Interviewer: The starting design is an 89-residue minibinder against a helix-turn-helix transcriptional regulator from Blautia, possibly a single domain of it.

The target is: MLSNPEFEYRGTVYPSLKVCCEELGINKSSVINRLYMLRKKTQPEANNDKILISVKEACELTGLSEKTMRSLMNENCFMVRIGRRTLIDKKKFQNWIDWQS

The binder is: SPRMRLWVRIVKALSKEMGLPEEVRNDLAMKFMDVAREHPGLSLEEAFDLALREFLREIGMKSERNIQDVVEDYMEKLPKVKARFEAQS

Folding the sequences together gives this model.
Amino acid sequence: MLSNPEFEYRGTVYPSLKVCCEELGINKSSVINRLYMLRKKTQPEANNDKILISVKEACELTGLSEKTMRSLMNENCFMVRIGRRTLIDKKKFQNWIDWQS
Amino acid sequence: SPRMRLWVRIVKALSKEMGLPEEVRNDLAMKFMDVAREHPGLSLEEAFDLALREFLREIGMKSERNIQDVVEDYMEKLPKVKARFEAQS
């Protein structure tokens, strides 16, 4: 039996992604999102509450001092306050870093 | 760089128009930035093509035919989205 580029979606095997989408009346992005979510569930680091990190964690990742990090947080948009805790939105912080380079 | 920042916005806008949720769009944009950095000899359009293919493989799309089918949809729409952002500069 030849290896076939089959595509399994929600327990059903289809001959291709195109056929899958046509049969179900869905767009390819719905399929992509499901694949993404399935991978996220099987990769704990990709599942994530990782959208917020501590000041200490940010310093470890960047090599900056806490004093410098807190100064950047006060001057920029990536700080998040929850109760008494001050945290960093990891995506906004990465975006900010990208804009500096 | 200003050019990279522009292209990150193009990638996010295109993936939004193709129907990807925000979390997925952000991860695709991160993949794009990584690929562009790892391959400085590629144009940013070429880097996006490669990043999309690698992203699809990583999430489990195994058939190159299916990957190519998705890539063709994105690359067909890309010039219109790109022109929109470049006209605004």

How does it sit?

Designer: All the structures and binding outcomes here are computed predictions, not measurements. The binder's L20, L56, I59 and V70 gather around target I32, while its E23, V24, D27, F55 and I59 meet target Y36. Binder M61 and N66 lie against target L17. Salt bridges join binder E23 to target K40, and binder D69 and D73 to target K28.

Interviewer: With that as the current lead, what about S to T at position 63 and D to L at position 69 of the binder?

Designer: S63 grazes target P5, and D69 pairs with target K28. Predicted binding is weaker, and the candidate has no reliable placement. Losing the salt bridge may hurt, though the substitutions aren't separated.

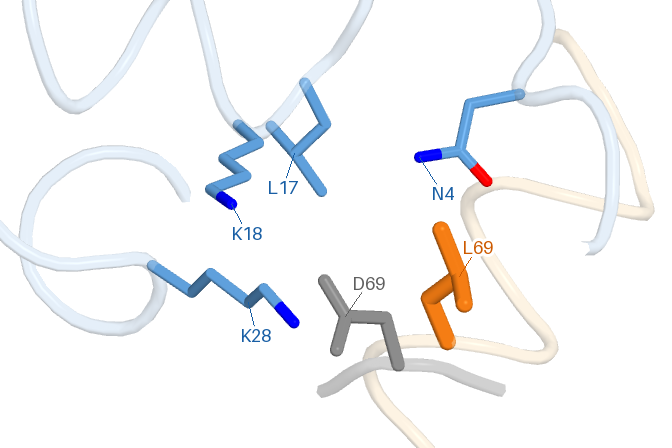
D to L at position 69 is shown with target L17, K18 and K28, with the old side chain gray, the new one orange and target residues blue. Dashes in these pictures mark polar contacts in a single prediction; the description keeps to bonds found in a majority of the models.

Interviewer: And V to P at position 24?

Designer: V24, in helix 2, rests against target Y36. Computed binding is essentially unchanged, so valine stays. Proline still reaches Y36, but the pose shifts and binder L20 leaves target S29.

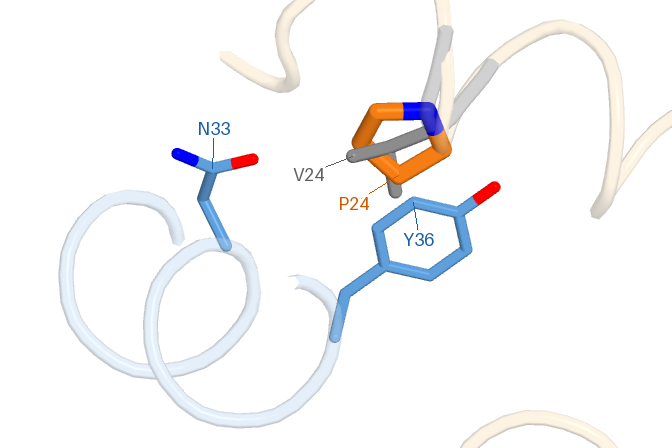
V to P at position 24 appears with target N33 and Y36.

Interviewer: What does N to H at position 66 do?

Designer: N66, in helix 4, touches target L17 and hydrogen-bonds to its backbone. Computed binding goes down. No dependable pose emerges, perhaps because the ring fits that backbone site poorly.

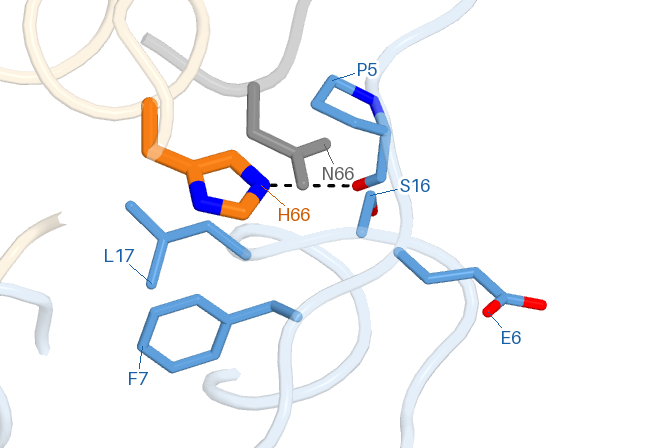
N to H at position 66 is shown with target F7, S16 and L17.

Interviewer: Suppose we combine V to N at position 24, M to V at 33, I to Y at 59 and M to L at 61.

Designer: V24 meets target Y36, and M33 has no steady partner. I59 lies among target I32, L35, Y36 and R39, and M61 against target L17 and L35. Predicted binding is far weaker, with no trustworthy pose. The hydrophobic packing is plausibly disrupted, but no single substitution can be blamed.

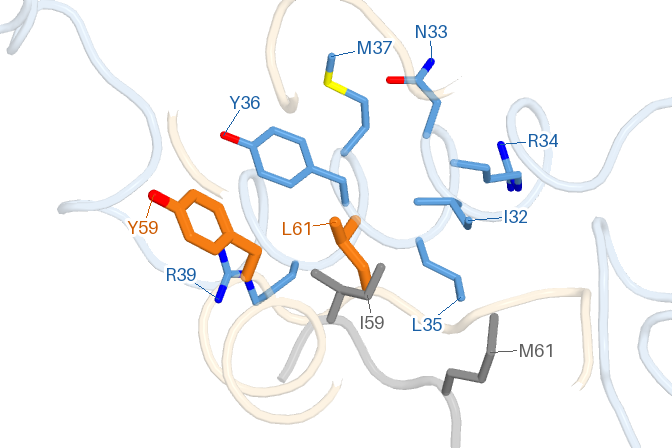
I to Y at position 59 and M to L at 61 are overlaid on the earlier pose, with target I32, L35 and Y36.

Interviewer: How about I to S at position 59, M to I at 61, N to A at 66 and D to T at 73?

Designer: I59 and M61 cover the patch around target L35, N66 bonds to target L17, and D73 pairs with target K28. Computed binding falls, and the placement is uncertain. Giving up nonpolar surface, a hydrogen-bonding group and a charge together probably costs too much.

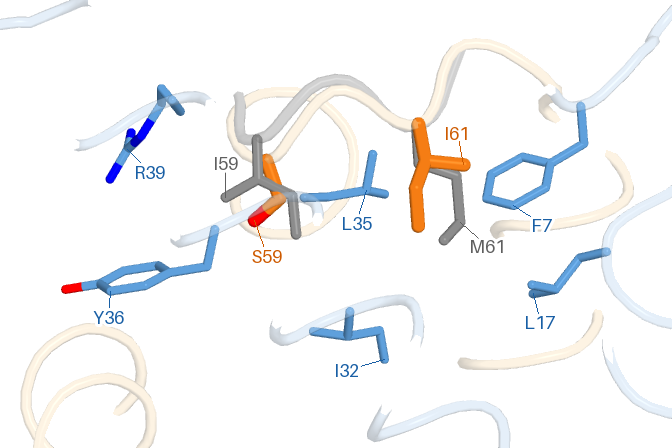
I to S at position 59 and M to I at 61 are overlaid on the earlier pose, with target L17, I32, L35 and Y36.

Interviewer: And N to Y at position 66 with D to A at 73?

Designer: N66 holds the backbone of target L17, and D73 the charge of target K28. This candidate has weaker predicted binding and no convincing pose. Losing either polar link could be responsible.

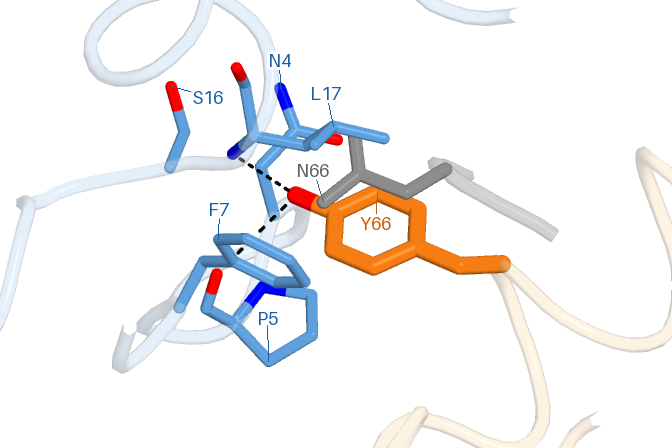
N to Y at position 66 appears with target F7, S16 and L17.

Interviewer: Take R to V at position 5, G to S at 19, D to P at 27 and V to L at 70.

Designer: R5 has no steady contact, G19 brushes target S29, D27 touches and hydrogen-bonds to target Y36, and V70 meets target I32. Computed binding goes down, leaving the starting design as the current lead. The pose is unresolved. Proline inside helix 2 is one suspect, since it cannot make that side-chain bond and tends to distort helices.

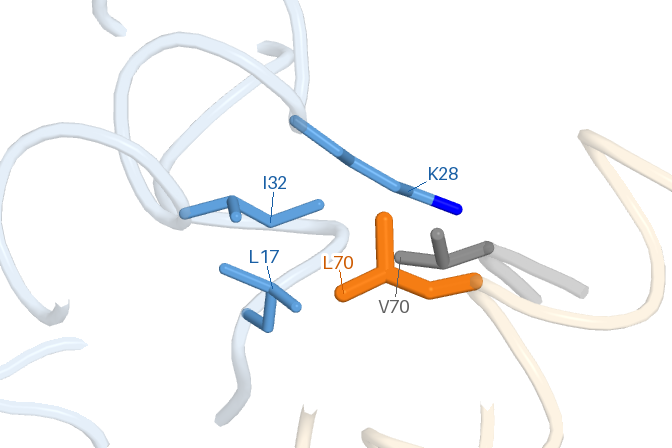
V to L at position 70 is shown with target L17, K28 and I32.

Interviewer: What about N to D at position 66?

Designer: Again, N66 bonds to the backbone of target L17. Predicted binding is stronger, and this becomes the current lead. Aspartate keeps that bond and also touches target S16, while binder S63 and R65 gain hydrogen bonds to target N4. A compact carboxylate likely suits the exposed backbone NH at the start of a target helix.

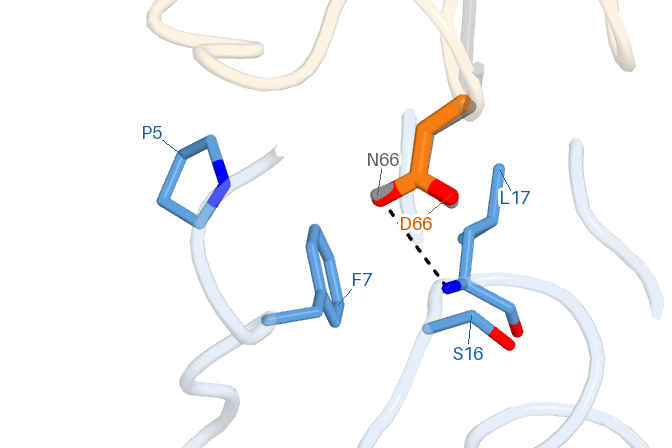
N to D at position 66 appears with target P5, F7, S16 and L17.

Interviewer: And K to L at position 12?

Designer: K12, in helix 1, has no lasting target contact. Computed binding goes up, so leucine is carried forward. It settles against target N76 and C77. Binder A29 also reaches C77, and binder D34 and R37 hydrogen-bond to target N95. Replacing a flexible charge with a nonpolar group seems to let helices 1 and 2 engage a second patch.

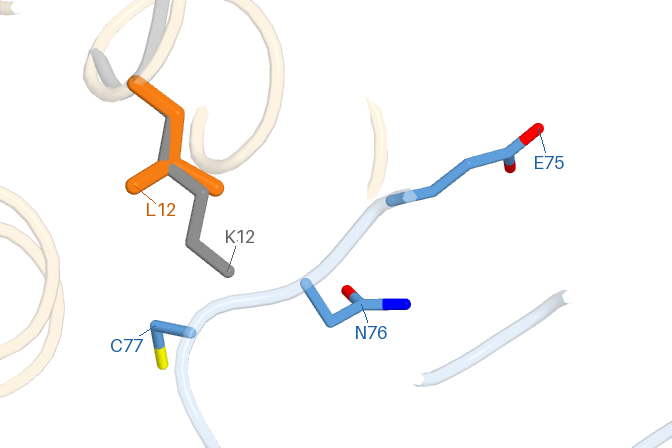
K to L at position 12 is shown with target E75, N76 and C77, the old binder overlaid on the new pose.

Interviewer: What happens with S to A at position 15, M to Y at 30, R to K at 37 and E to A at 38?

Designer: S15 and E38 lack steady partners. M30 lies on target K91, K92 and N95, and R37 bonds to N95 and touches target W99. Predicted binding strengthens, and all four join the current lead. Y30 meets K92 and N95, K37 keeps W99, and binder E22 gains packing against target R81, although positions 34 and 37 lose their bonds to N95. The aromatic ring or the helix-favoring alanines may help, but the credit can't be divided.

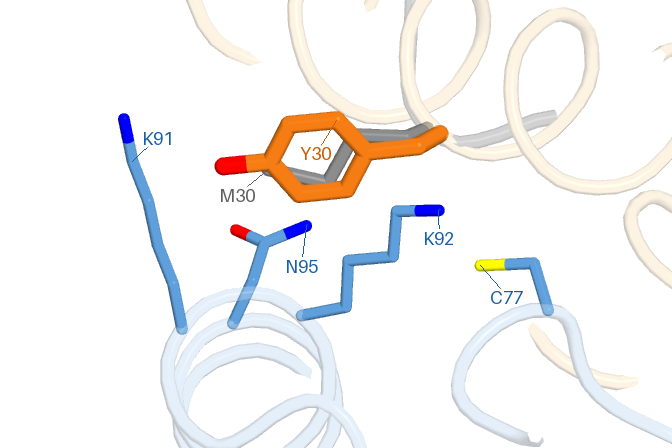
M to Y at position 30 appears with target C77, K91, K92 and N95.

Interviewer: How about M to E at position 18 with E to R at 22?

Designer: M18 bonds through its backbone to target S29, and E22 forms a salt bridge with target R81. Computed binding drops. The backbone bond survives, but R22 puts a positive charge beside R81, and binder A29 loses target C77. Repulsion is a likely contributor, though it isn't isolated.

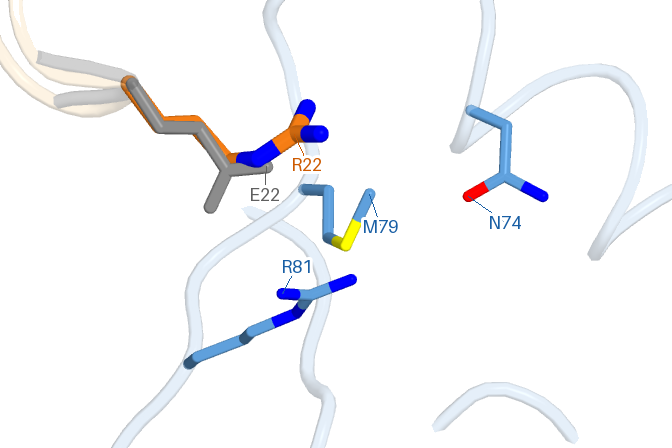
E to R at position 22 is shown with target N74, M79 and R81.

Interviewer: What does V to P at position 24 do in the current lead?

Designer: V24 still rests on target Y36. Here predicted binding is weaker. Proline keeps that contact, but binder E22 and A36 lose their packing with target R81 and W99 respectively, and binder N26 loses its bond to the backbone of target M79. Helix 2 now serves both patches, so it may no longer tolerate a change that was neutral earlier.

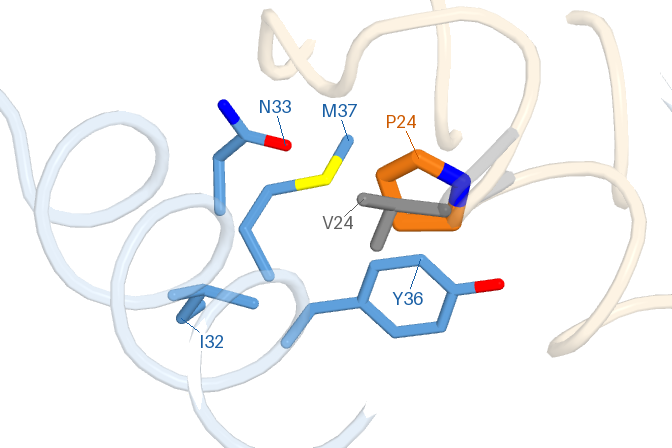
V to P at position 24 appears with target I32, N33, Y36 and M37.

Interviewer: And P to E at position 21?

Designer: P21, in the loop before helix 2, touches target N33. Computed binding goes down. Glutamate keeps the contact and adds a backbone bond, and binder G19 and V24 also reach N33. However, binder E22, N26 and M61 lose contacts with target R81, M79 and L35 respectively. Proline's rigidity may help position helix 2.

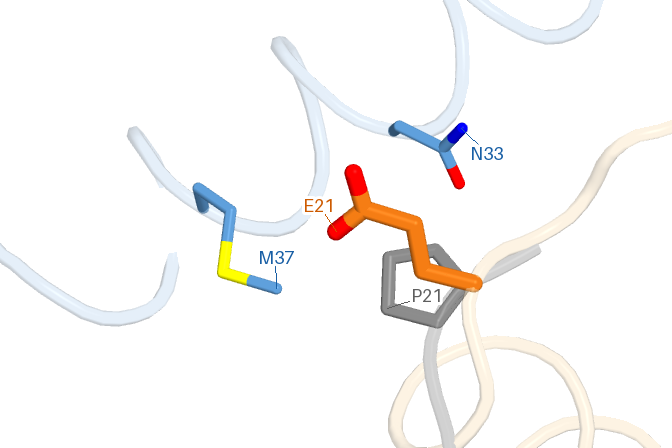
P to E at position 21 is shown with target N33 and M37.

Interviewer: What about V to M at position 8?

Designer: V8, in helix 1, only skims target E75 and N76. Predicted binding weakens. Methionine finds no steady partner, binder L12 loses target N76, and binder E22 loses its salt bridge, although binder I59 gains target R39. In this setting the longer side chain may unsettle the second patch.

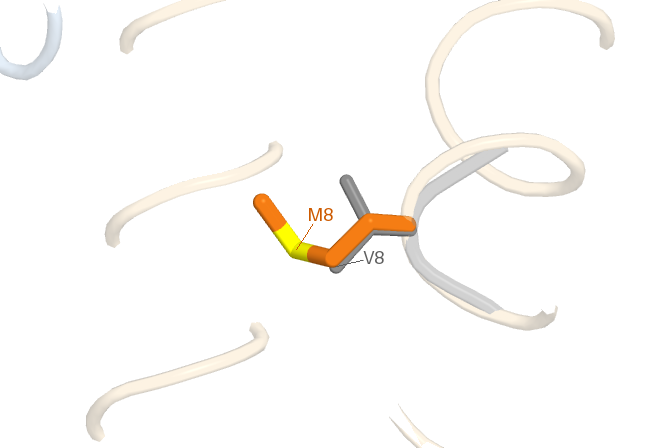
V to M at position 8 is shown with the old binder overlaid on the new pose and no target residue near enough to draw.

Interviewer: And K to V at position 77?

Designer: Binder K77, in helix 4, makes no steady target contact. Computed binding decreases. Valine makes none either, and binder E22 loses its packing against target R81. The local contacts don't explain this result.

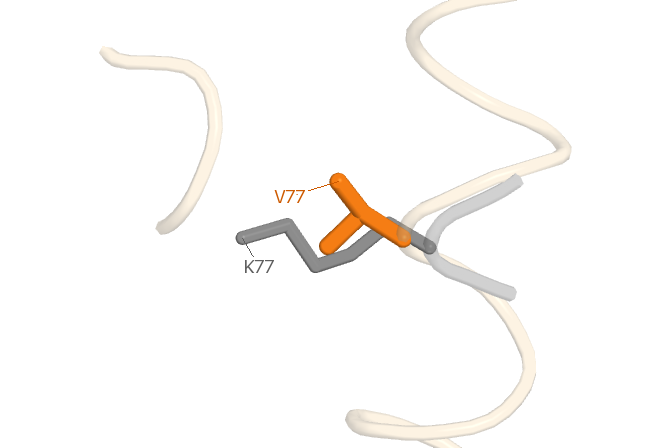
K to V at position 77 appears with no target residue close enough to draw.

Interviewer: How does P to K at position 21 fare?

Designer: P21 sits against target N33. The result is weaker predicted binding. As with glutamate, this region gains contacts to N33 while binder E22 loses packing against target R81. Opposite charges behave alike, which suggests that losing proline is the problem.

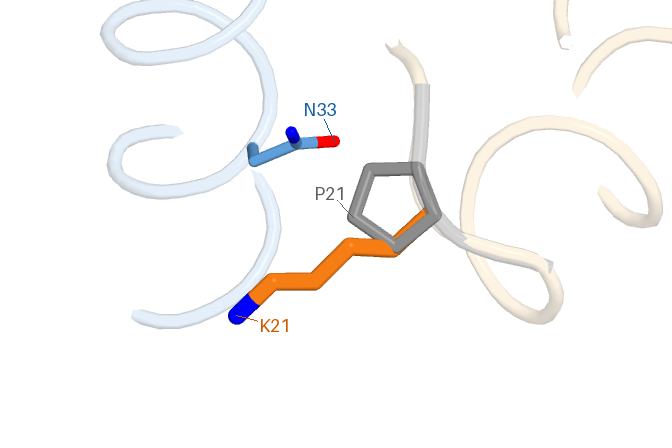
P to K at position 21 is shown with target N33.

Interviewer: Consider E to Q at position 23 with D to E at 66.

Designer: E23 hydrogen-bonds to target Y36 and pairs with target K40, while D66 holds target S16 and L17. Computed binding goes down. Q23 still touches Y36 but makes neither polar link. E66 keeps its contacts, yet binder M61 loses target L17 and binder S63 loses target N4. The missing charge, the longer side chain or both could be responsible.

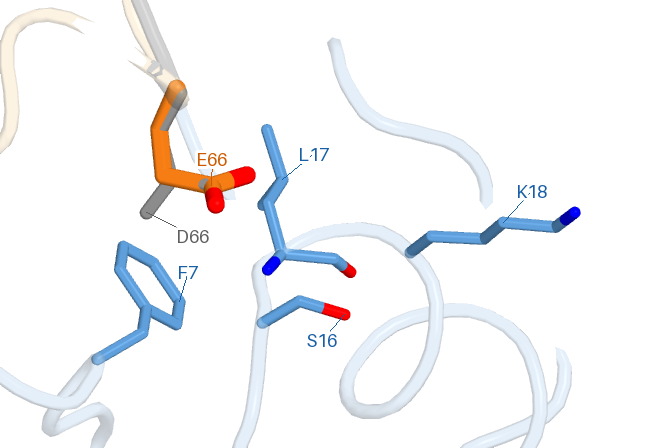
D to E at position 66 appears with target F7, S16, L17 and K18.

Interviewer: And A to P at position 29?

Designer: A29, midway along helix 2, nestles against target C77. Predicted binding is much weaker. Proline loses that contact, and binder S1, L12 and E22 lose contacts with target W99, N76 and R81 respectively. A distorted helix probably disturbs the whole second patch.

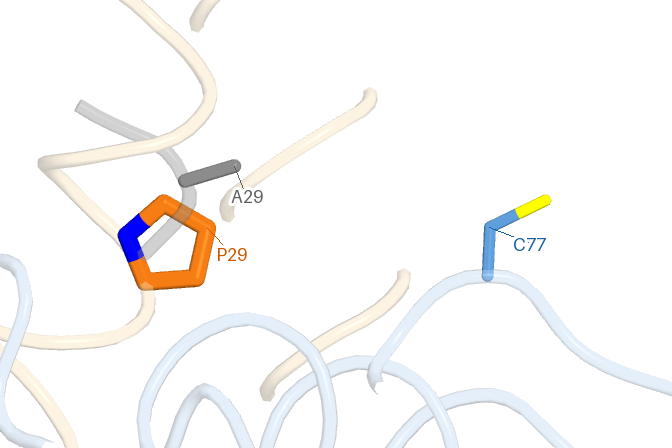
A to P at position 29 is shown with target C77.

Interviewer: What about V to M at position 8 with D to L at 34?

Designer: V8 skims target E75 and N76, and D34 now has no steady partner. Computed binding rises, and both are kept. M8 lies against target N76 and C77, while L34 just brushes target N95. Binder R9 gains a salt bridge to target E75, which binder L12 now touches too. Binder S1 trades its bond to target W99 for one to Q100, and binder A29 leaves C77. Since methionine alone lowers predicted binding, L34 appears to make the difference, by itself or by helping M8 fit. Its slight contact doesn't explain how.

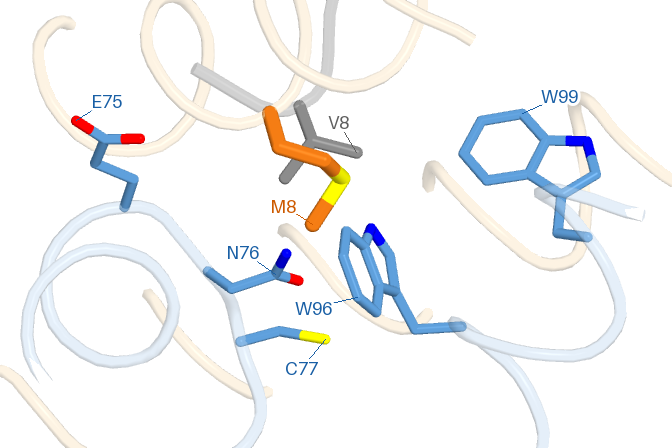
V to M at position 8 appears with target E75, N76, C77, W96 and W99.

Interviewer: Which design comes out best overall?

Designer: That candidate, with far stronger predicted binding than the start and a confidently modeled interface. It carries M8, L12, A15, Y30, L34, K37, A38 and D66.

Its sequence is: SPRMRLWMRIVLALAKEMGLPEEVRNDLAYKFMLVAKAHPGLSLEEAFDLALREFLREIGMKSERDIQDVVEDYMEKLPKVKARFEAQS

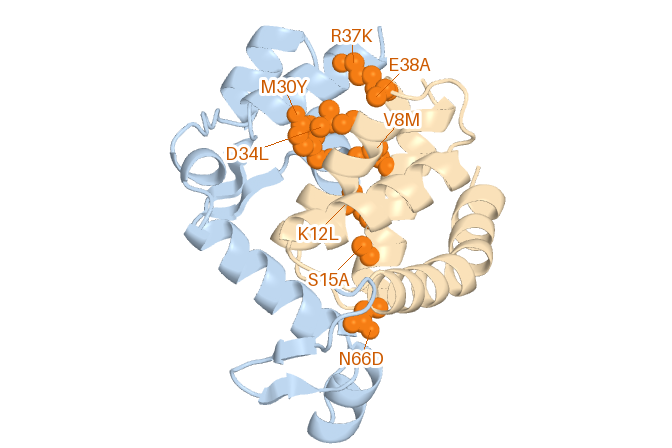
The whole final complex shows the target in pale blue and the binder in pale orange, with side chains that differ from the start as orange spheres.

Interviewer: So what does this target want from a binder?

Designer: The predictions favor covering two patches. At the first, nonpolar binder residues L20, V24, F55, L56, I59, M61 and V70 cover target L17, I32, L35 and Y36. Beside them, a short acidic side chain at binder position 66 suits the backbone of target L17.

At the second, they favor leucine at binder position 12 against target E75 and N76, with methionine at 8 when leucine accompanies it at 34. Binder Y30 lies on target C77, K92 and N95, and binder M4, M33, A36 and K37 surround target W99.

Around both patches, the charges are complementary. Binder E22 pairs with target R81, E23 with target K40, D27 with target K92, and D69 and D73 with target K28, while binder R5 and R9 meet target E75. Many of these preferences rest on modeled contacts or combined substitutions, so they are less certain than those at 12 and 66.

The predictions favor keeping the loop proline at binder position 21 and avoiding new prolines in helix 2, especially at 29. They also lean against rings at 66, a positive charge at 22, removing the paired acids and reworking the packing at 59 and 61.